# Editing a minibinder against a bacterial hypoxanthine phosphoribosyltransferase

The target is a bacterial hypoxanthine phosphoribosyltransferase.

Target sequence: MEQDMRMMIEEEEIKRRVKELGKTIGEFYSGKNPLVVGVLKGAFIFIADLIREMEIPCEVDFIDVKYYGGKEPGMKVRIERDIKYPVEGRNVLLVDTVLDTGETLSFLVDHFKKLGASSVEVCVLLKKRKERRKEIKPKWVGFEIPDVFVVGYGLDENESYRNARSIFQV

Starting binder and first template: GDSETASEIFERYFEAYLDGEFDTFAEVFAAFDKEVGENPDLDEDMVERVKLIAEDLAEVLEAQ

Predicted complex (target, then binder):
């Protein structure tokens, strides 16, 4: 008996939801020229699909963060490579695929606020149901999911290729 | 398995581009194409999907 991946969210559900998100976000930022910041790694596919559906002028950049530290309380997050666009006065939209502990996104929200962003909002495709030390409330959530390990849609590709566009629980 | 996926390979080159190791997306695509061409075990449908996504992003980034 092999351990199987279980399909959690089908490709068509993801496609439909990303289209809804894009429309809603595009309406919210209409005329505001948001700075859309993808959080590497894992956001690559999601941000590409999302901005296609927003249908408004926006500028896109990517931020690379890494975890450092051991088992001590509090996760250490460091920026490996910051965005190139000036942040002051901008309306920033942070995009990440999964909200897990919220430590990375909480750190980045604070980071862009300190740089003088006029606003900072968060969009995630997947929000895990779990208690978090830091309160973070993304303005947009694609799906709320159990606190389980997930793959697919740019999270971890595998060779089951019809399902590379779906999200699976492991 | 030990193999990188097409997405993981592209992300390495995309990060190198962001770090200034490539001047253009054409150079990124050339490096990506060479590496995936040397790996016959990669799924061609996945390679094509990654290329399409990468082209969309390149177009956005180059326009700004």
């Amino acid at each position: 008996m092999e351990q199987d991946m279980r399909m959690m969210i089908e490709e068509e559900e993801i496609k439909r939801r990303v289209k809804e998100l894009g429309k809603t976000i595009g309406e919210f930022y209409s005329g505001k020229n948001p700075l859309v910041v993808g959080v590497l790694k894992g956001a690559f596919i999601f941000i590409a699909d999302l901005i296609r559906e927003m249908e408004i002028p926006c500028e896109v950049d990517f931020i690379d963060v890494k975890y450092y530290g051991g088992k001590e309380p509090g996760m250490k997050v460091r920026i490996e490579r910051d965005i190139k666009y000036p942040v002051e006065g901008r309306n920033v939209l942070l995009v990440d695929t999964v909200l897990d502990t919220g430590e990375t996104l909480s750190f980045l929200v604070d980071h862009f606020k300190k740089l003088g962003a006029s606003s900072v909002e968060v969009c995630v495709l997947l929000k895990k149901r779990k208690e978090r030390r830091k309160e973070i409330k993304p303005k947009w959530v694609g799906f709320e999911i159990p606190d389980v390990f997930v793959v697919g849609y740019g999270l971890d590709e595998n060779e089951s290729y019809r399902n590379a566009r779906s999200i699976f629980q492991v | 398995g030990d193999s990188e996926t097409a997405s993981e390979i592209f992300e390495r080159y995309f990060e190198a581009y962001l770090d200034g190791e490539f001047d253009t997306f054409a150079e990124v695509f050339a490096a990506f194409d060479k590496e995936v061409g040397e790996n016959p075990d990669l799924d061609e449908d996945m390679v094509e999907r990654v290329k399409l996504i990468a082209e969309d992003l390149a177009e956005v980034l180059e326009a700004q």

All structures and binding effects here come from computation rather than experiment.

## 1. Glu15Arg + Leu57Val

Predicted affinity is much lower with Glu15Arg + Leu57Val. In the template, binder Glu15 on helix 1 lies against target Leu40 and forms a salt bridge with Lys41, while binder Leu57 on helix 3 meets target Phe44 and Phe62. The variant cannot be placed reliably. Reversing the charge beside a lysine and shortening a hydrophobic side chain could each hurt, but their effects cannot be separated.

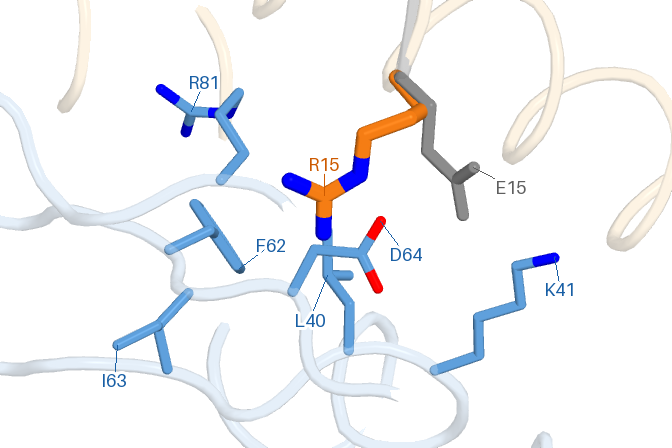
Glu15Arg, overlaid on the template's pose near target Leu40, Lys41 and Asp64, with the old side chain gray, the new one orange and target residues blue. The close-ups each come from a single predicted structure, whose polar contacts are dashed; the description keeps to bonds found in a majority of the models.

## 2. Arg49Trp

Arg49Trp leaves predicted affinity about the same and is not kept. Binder Arg49, on helix 3, rests against target Arg165, putting like charges together. Tryptophan removes that pairing and spreads over target Ile45, Tyr161, Ala164 and Arg165, while binder Asp43 and Asp45 also reach target Tyr161. The contacts do not explain why this brings no gain.

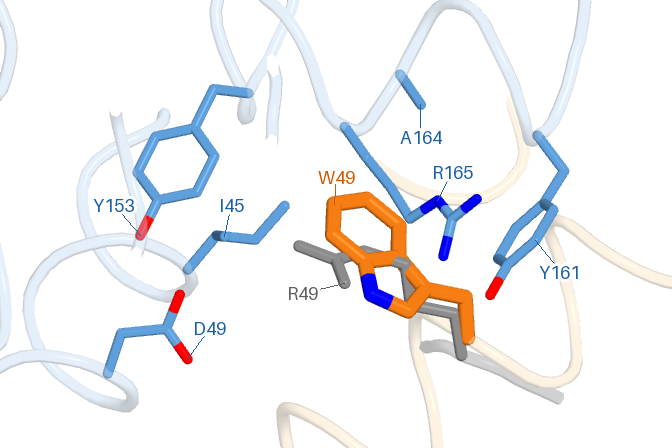
Arg49Trp beside target Ile45, Tyr161, Ala164 and Arg165.

## 3. Leu61Asn

The calculation disfavors Leu61Asn. Binder Leu61, near the end of helix 3, sits against Val60 on a target strand. With asparagine there, no dependable arrangement of the complex emerges. A polar amide is probably a poor partner for valine, whose side chain offers no hydrogen bonds to replace those with water.

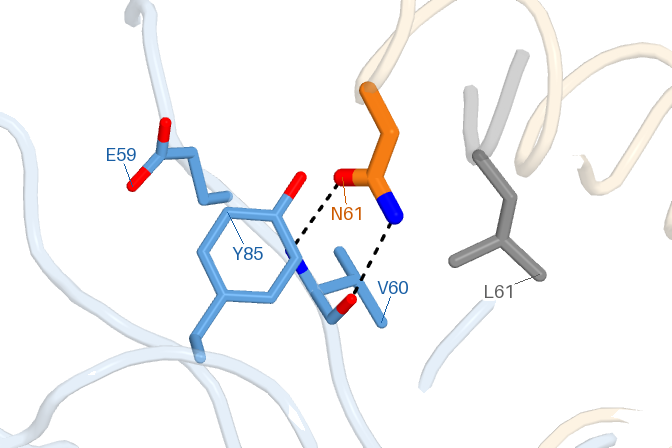
Leu61Asn near target Glu59, Val60 and Tyr85.

## 4. Glu15Asp

Glu15Asp is predicted to be tolerated, without a gain, so the template stays. The shorter acid gives up target Leu40 and the salt bridge to Lys41, pairing with target Arg81 instead, and remains near the like charge of target Asp64. Binder Ser7 also gains a hydrogen bond to target Glu157. One positive partner seems able to stand in for another.

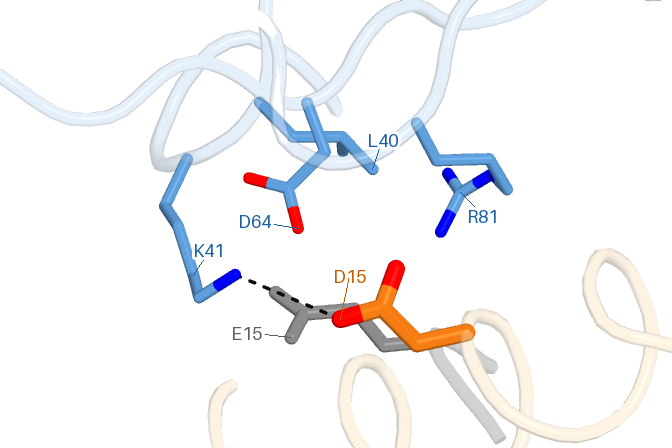
Glu15Asp among target Leu40, Lys41, Asp64 and Arg81.

## 5. Phe10His + Arg49Tyr

Together, Phe10His + Arg49Tyr are predicted to be very damaging. In the template, binder Phe10 on helix 1 contacts target Phe44, and binder Arg49 contacts target Arg165. The variant's placement is too uncertain to read new contacts. Since position 49 accepts an aromatic ring in variant 2, suspicion falls on the smaller, more polar histidine at 10, although neither edit is tested alone.

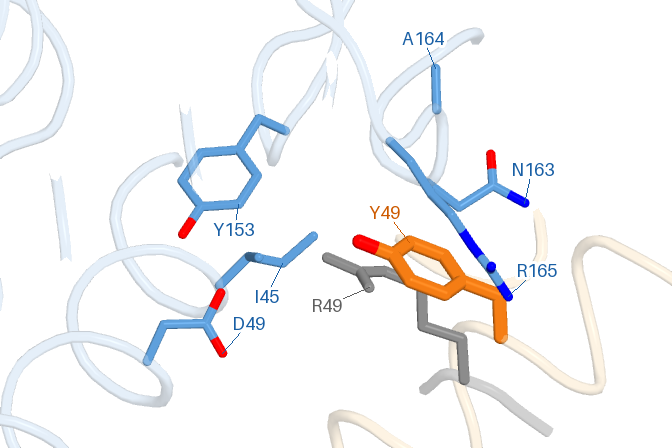
Arg49Tyr near target Ile45, Tyr153 and Arg165.

## 6. Glu11Lys

Glu11Lys lowers predicted affinity. Binder Glu11, on helix 1, only grazes target Lys41, Gly42 and Phe44, yet with lysine the binder finds no convincing position. The new positive charge may repel target Lys41. Charges act over a distance, so even a lightly engaged residue can matter.

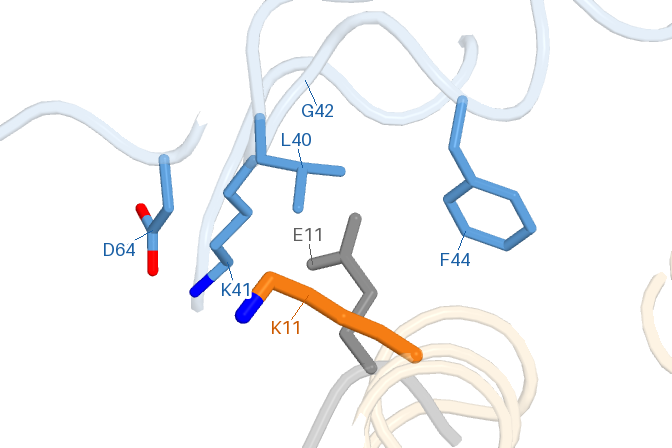
Glu11Lys beside target Lys41, Gly42 and Phe44.

## 7. Thr5Ser + Lys51Arg

Predicted affinity is higher with Thr5Ser + Lys51Arg, and this variant becomes the template. Binder Thr5, in the opening loop, touches target Glu157, whereas serine, lacking its methyl group, holds no lasting contact in this model. At binder position 51 on helix 3, neither lysine nor arginine steadily engages the target. These contacts do not explain the gain, and neither edit can be credited alone.

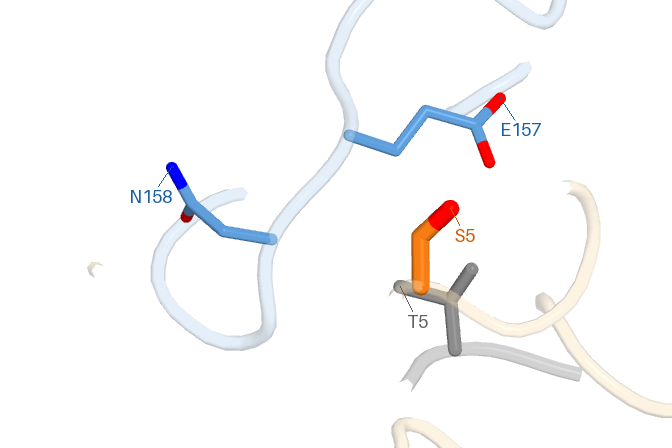
Thr5Ser near target Glu157 and Asn158.

## 8. Glu11Leu + Val50Met

Glu11Leu + Val50Met is disfavored by the calculation. In the new template, binder Glu11 leans on target Phe44 and hydrogen-bonds to the Gly42 backbone. Leucine touches target Lys41, Phe44 and Arg162, but its side chain cannot make that bond. On helix 3, binder Met50 presses on target Phe44, which valine only brushes.

The binder also shifts: its Leu57 leaves target Phe62 and its Ser3 loses a hydrogen bond to target Glu159, an acid that binder Glu8 now approaches. The added packing may not repay these changes, and either edit could be responsible.

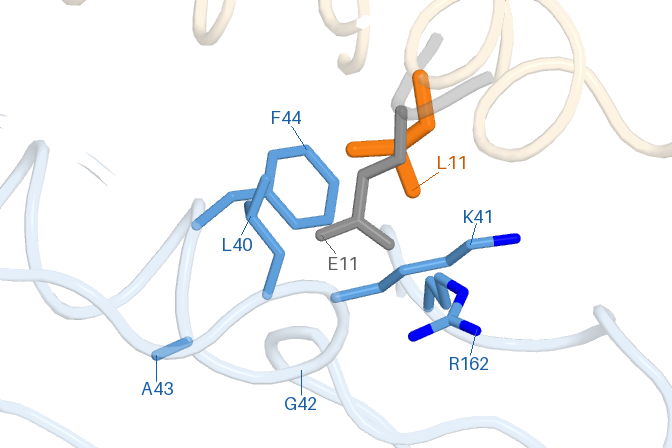
Glu11Leu among target Lys41, Gly42, Phe44 and Arg162.

## 9. Phe14Trp

With Phe14Trp, predicted affinity is far lower. Binder Phe14, on helix 1, meets Phe62 on a target strand, ring against ring. Tryptophan is also aromatic, but the variant yields no trustworthy model of the complex. The site may be too closely fitted to accept a larger ring system with a polar NH.

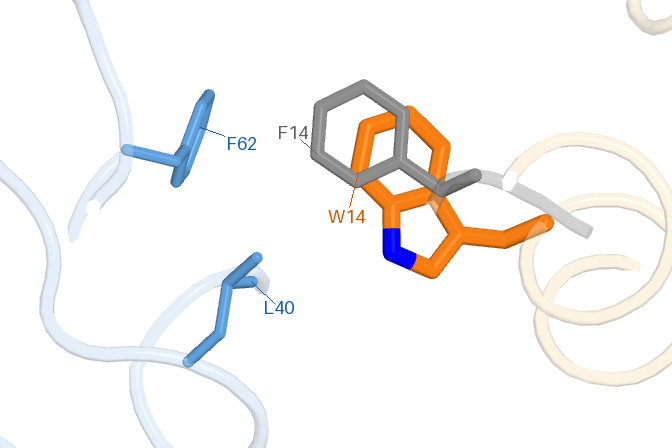
Phe14Trp beside target Leu40 and Phe62.

## 10. Leu18Val

Leu18Val is predicted to be damaging. Binder Leu18, on helix 1, lies along target Arg81. Valine instead contacts target Leu40 and Phe62, with a backbone hydrogen bond to Arg81. Among other changes, binder Glu15 gains a salt bridge to target Lys66, but binder Asp19 loses its bridge to target Arg81 and binder Ser3 its bond to target Glu159. Those losses, or valine's weaker preference for helices, may outweigh the gains.

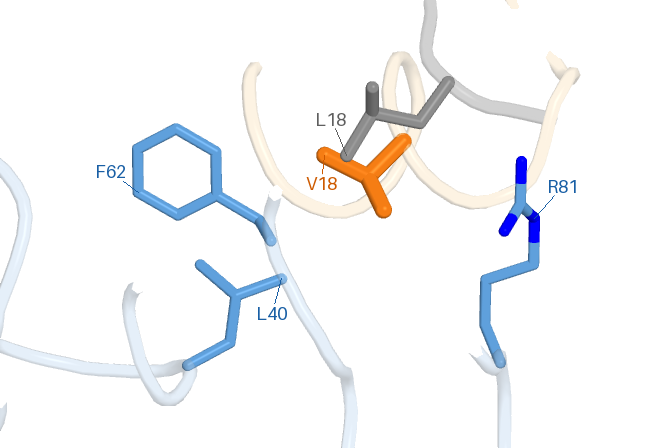
Leu18Val with target Leu40, Phe62 and Arg81.

## 11. Arg49Trp

Arg49Trp, now made on the template carrying Ser5 and Arg51, is predicted to be advantageous and is carried forward. It again removes the like charge beside target Arg165. The indole ring lies against target Ile45, Tyr153 and Arg165, and binder Asp45 gains a backbone hydrogen bond to that arginine.

In variant 2 the same edit is neutral, and the ring meets target Tyr161 and Ala164 rather than Tyr153. Its value may therefore depend on how the rest of the binder seats it.

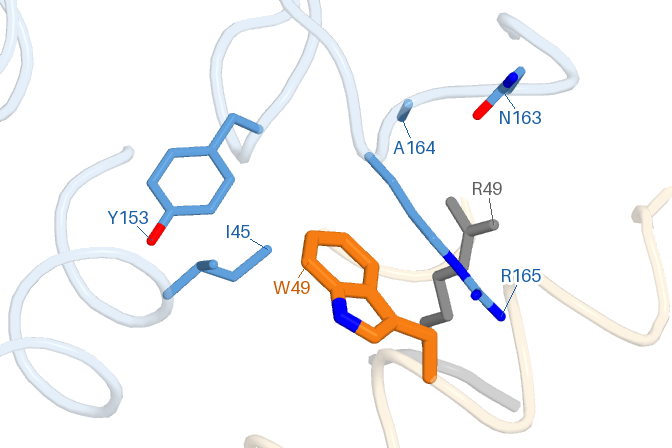
Arg49Trp among target Ile45, Tyr153 and Arg165.

## 12. Asp43Val + Ile53Val

The calculation strongly disfavors Asp43Val + Ile53Val. Binder Asp43, in a loop, just skims target Arg162, while binder Ile53 on helix 3 covers target Phe44 and Ile45. Neither valine keeps a stable contact. The binder moves, its Ser7 and Glu11 leave target Phe44, and its Glu15 loses the salt bridge to target Lys41. Shortening residue 53 plausibly removes a support, though the loop edit may contribute.

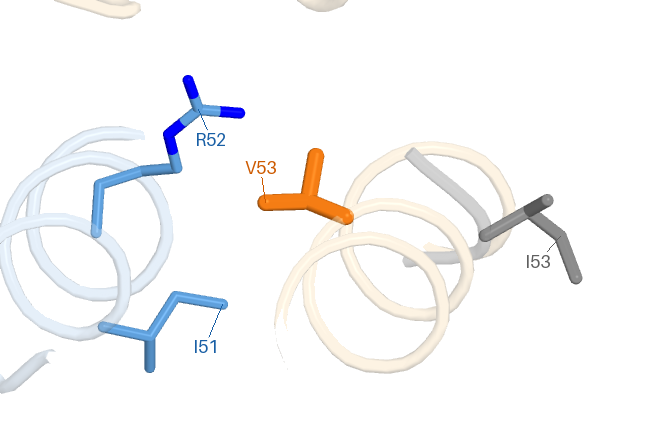
Ile53Val near target Ile51 and Arg52, with the old binder overlaid on the new pose.

## 13. Phe14Tyr

Phe14Tyr makes predicted affinity much lower. It adds only a hydroxyl to the binder ring that meets target Phe62, yet the binder's placement becomes uncertain. The hydroxyl may lack room or a hydrogen-bond partner. Together with variant 9, this suggests a snug, nonpolar site where being aromatic is not enough.

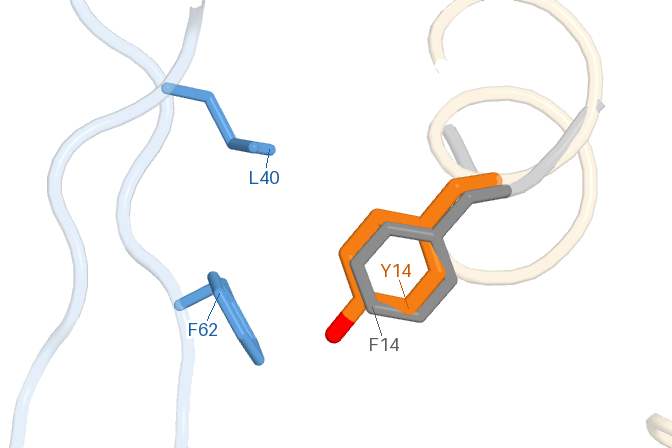
Phe14Tyr, overlaid on the template's pose beside target Leu40 and Phe62.

## 14. Ile53His

Ile53His is strongly favored by the calculation and joins the template. Isoleucine offers only nonpolar contact with target Phe44 and Ile45. Histidine keeps Ile45, reaches Ala48 and hydrogen-bonds to Asp49, all on the same target helix. Binder Phe14 also gains contact with target Leu40. Histidine probably suits this mixed surface because its ring can pack while a ring nitrogen bonds to the acid.

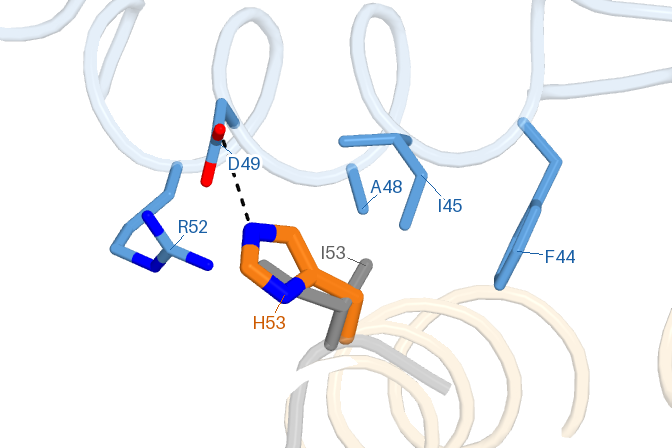
Ile53His with target Phe44, Ile45, Ala48 and Asp49.

## 15. Ser3Asp

Predicted affinity is essentially unchanged by Ser3Asp, which is not adopted. In this template, binder Ser3 in the opening loop makes only glancing contact with target Glu159, and aspartate has no persistent partner. There seems little to lose here, and the loop may let the acids stay apart.

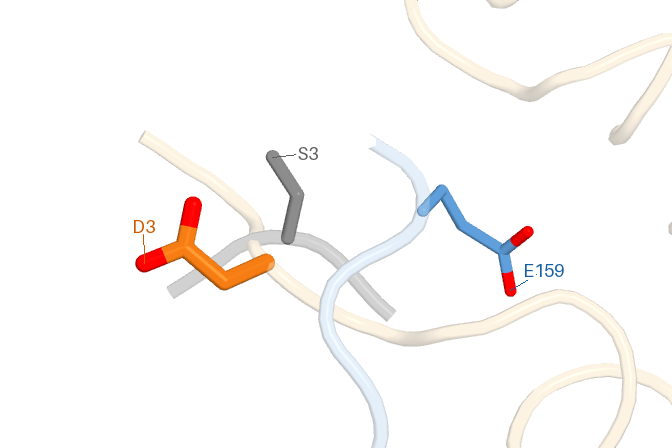
Ser3Asp near target Glu159.

## 16. Glu11Tyr

Glu11Tyr gives lower predicted affinity. Binder Glu11 rests on target Lys41 and Phe44 and hydrogen-bonds to the Gly42 backbone. Tyrosine retains that packing, adds target Leu40 and bonds to the backbones of Lys41 and Phe44 instead. Every variant that replaces this glutamate fares worse, suggesting that its negative charge or its fit to the target loop matters more than added surface.

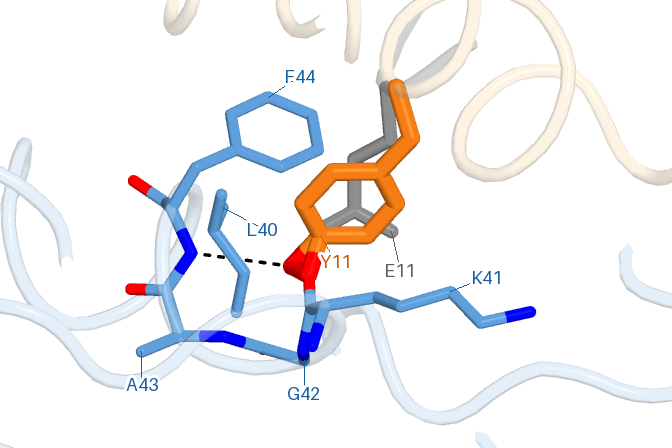
Glu11Tyr among target Leu40, Lys41, Gly42 and Phe44.

## 17. Asp56Leu

Asp56Leu is predicted to be tolerated but no better, leaving the template unchanged. Binder Asp56, on helix 3, forms a salt bridge with target Arg52. Leucine trades it for packing against target Ala48, Ile51 and Arg52, and binder Met46 picks up target Asn163. The nonpolar contact appears roughly to repay the lost charge pair.

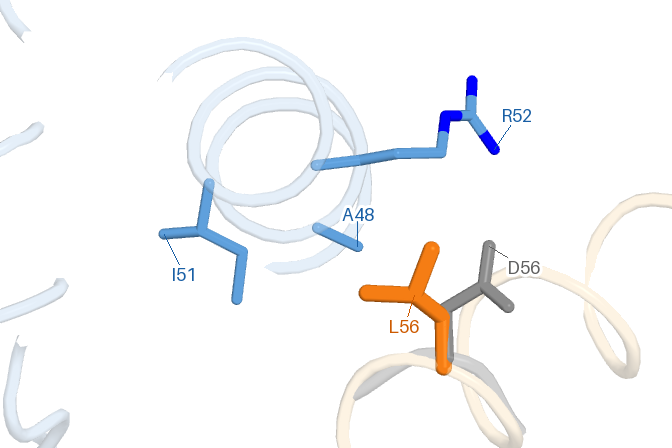
Asp56Leu beside target Ala48, Ile51 and Arg52.

## The final design

The best design is variant 14, which carries Thr5Ser + Arg49Trp + Lys51Arg + Ile53His. Its predicted affinity is far higher than the starting binder's, and its interface is modelled with confidence.

Final sequence: GDSESASEIFERYFEAYLDGEFDTFAEVFAAFDKEVGENPDLDEDMVEWVRLHAEDLAEVLEAQ

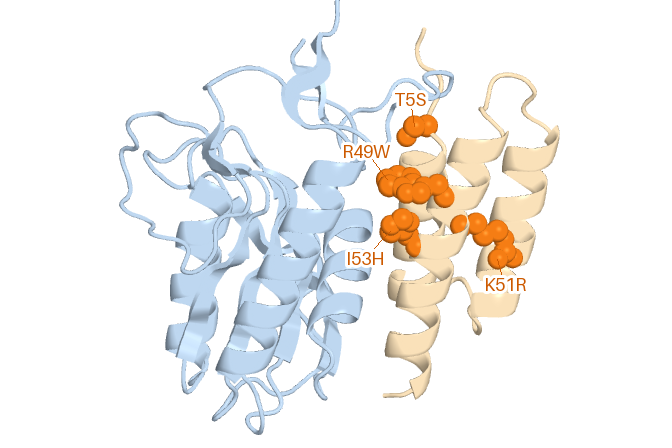
The final complex, with the target pale blue, the binder pale orange and the side chains that differ from the start as orange spheres.

## What this target wants from a binder

On binder helix 1, the predictions favor phenylalanine at 14 against target Leu40 and Phe62, glutamate at 11 by the target's Lys41 and Gly42, and leucine at 18 along target Arg81. Binder position 15 accepts either acid, each finding a positive partner. Binder Phe10, against target Phe44, also seems worth keeping, though the evidence comes from a paired edit.

On binder helix 3, the largest predicted gain comes from histidine at 53, which combines packing with a hydrogen bond to target Asp49. Tryptophan at binder position 49 is favored over arginine beside target Arg165 once the binder carries Ser5 and Arg51, a pair whose own benefit is unexplained. Leucine suits binder position 61 against target Val60, and probably 57 against target Phe62. Binder position 56 takes aspartate or leucine.

The predictions argue against enlarging binder Phe14, replacing Glu11, shortening Leu18 to valine or putting asparagine at 61. Paired edits also cast doubt on arginine at 15 and valine at 53 or 57. Overall, they favor side chains matched to the local size, charge and hydrogen-bond partners over those that simply touch more of the target.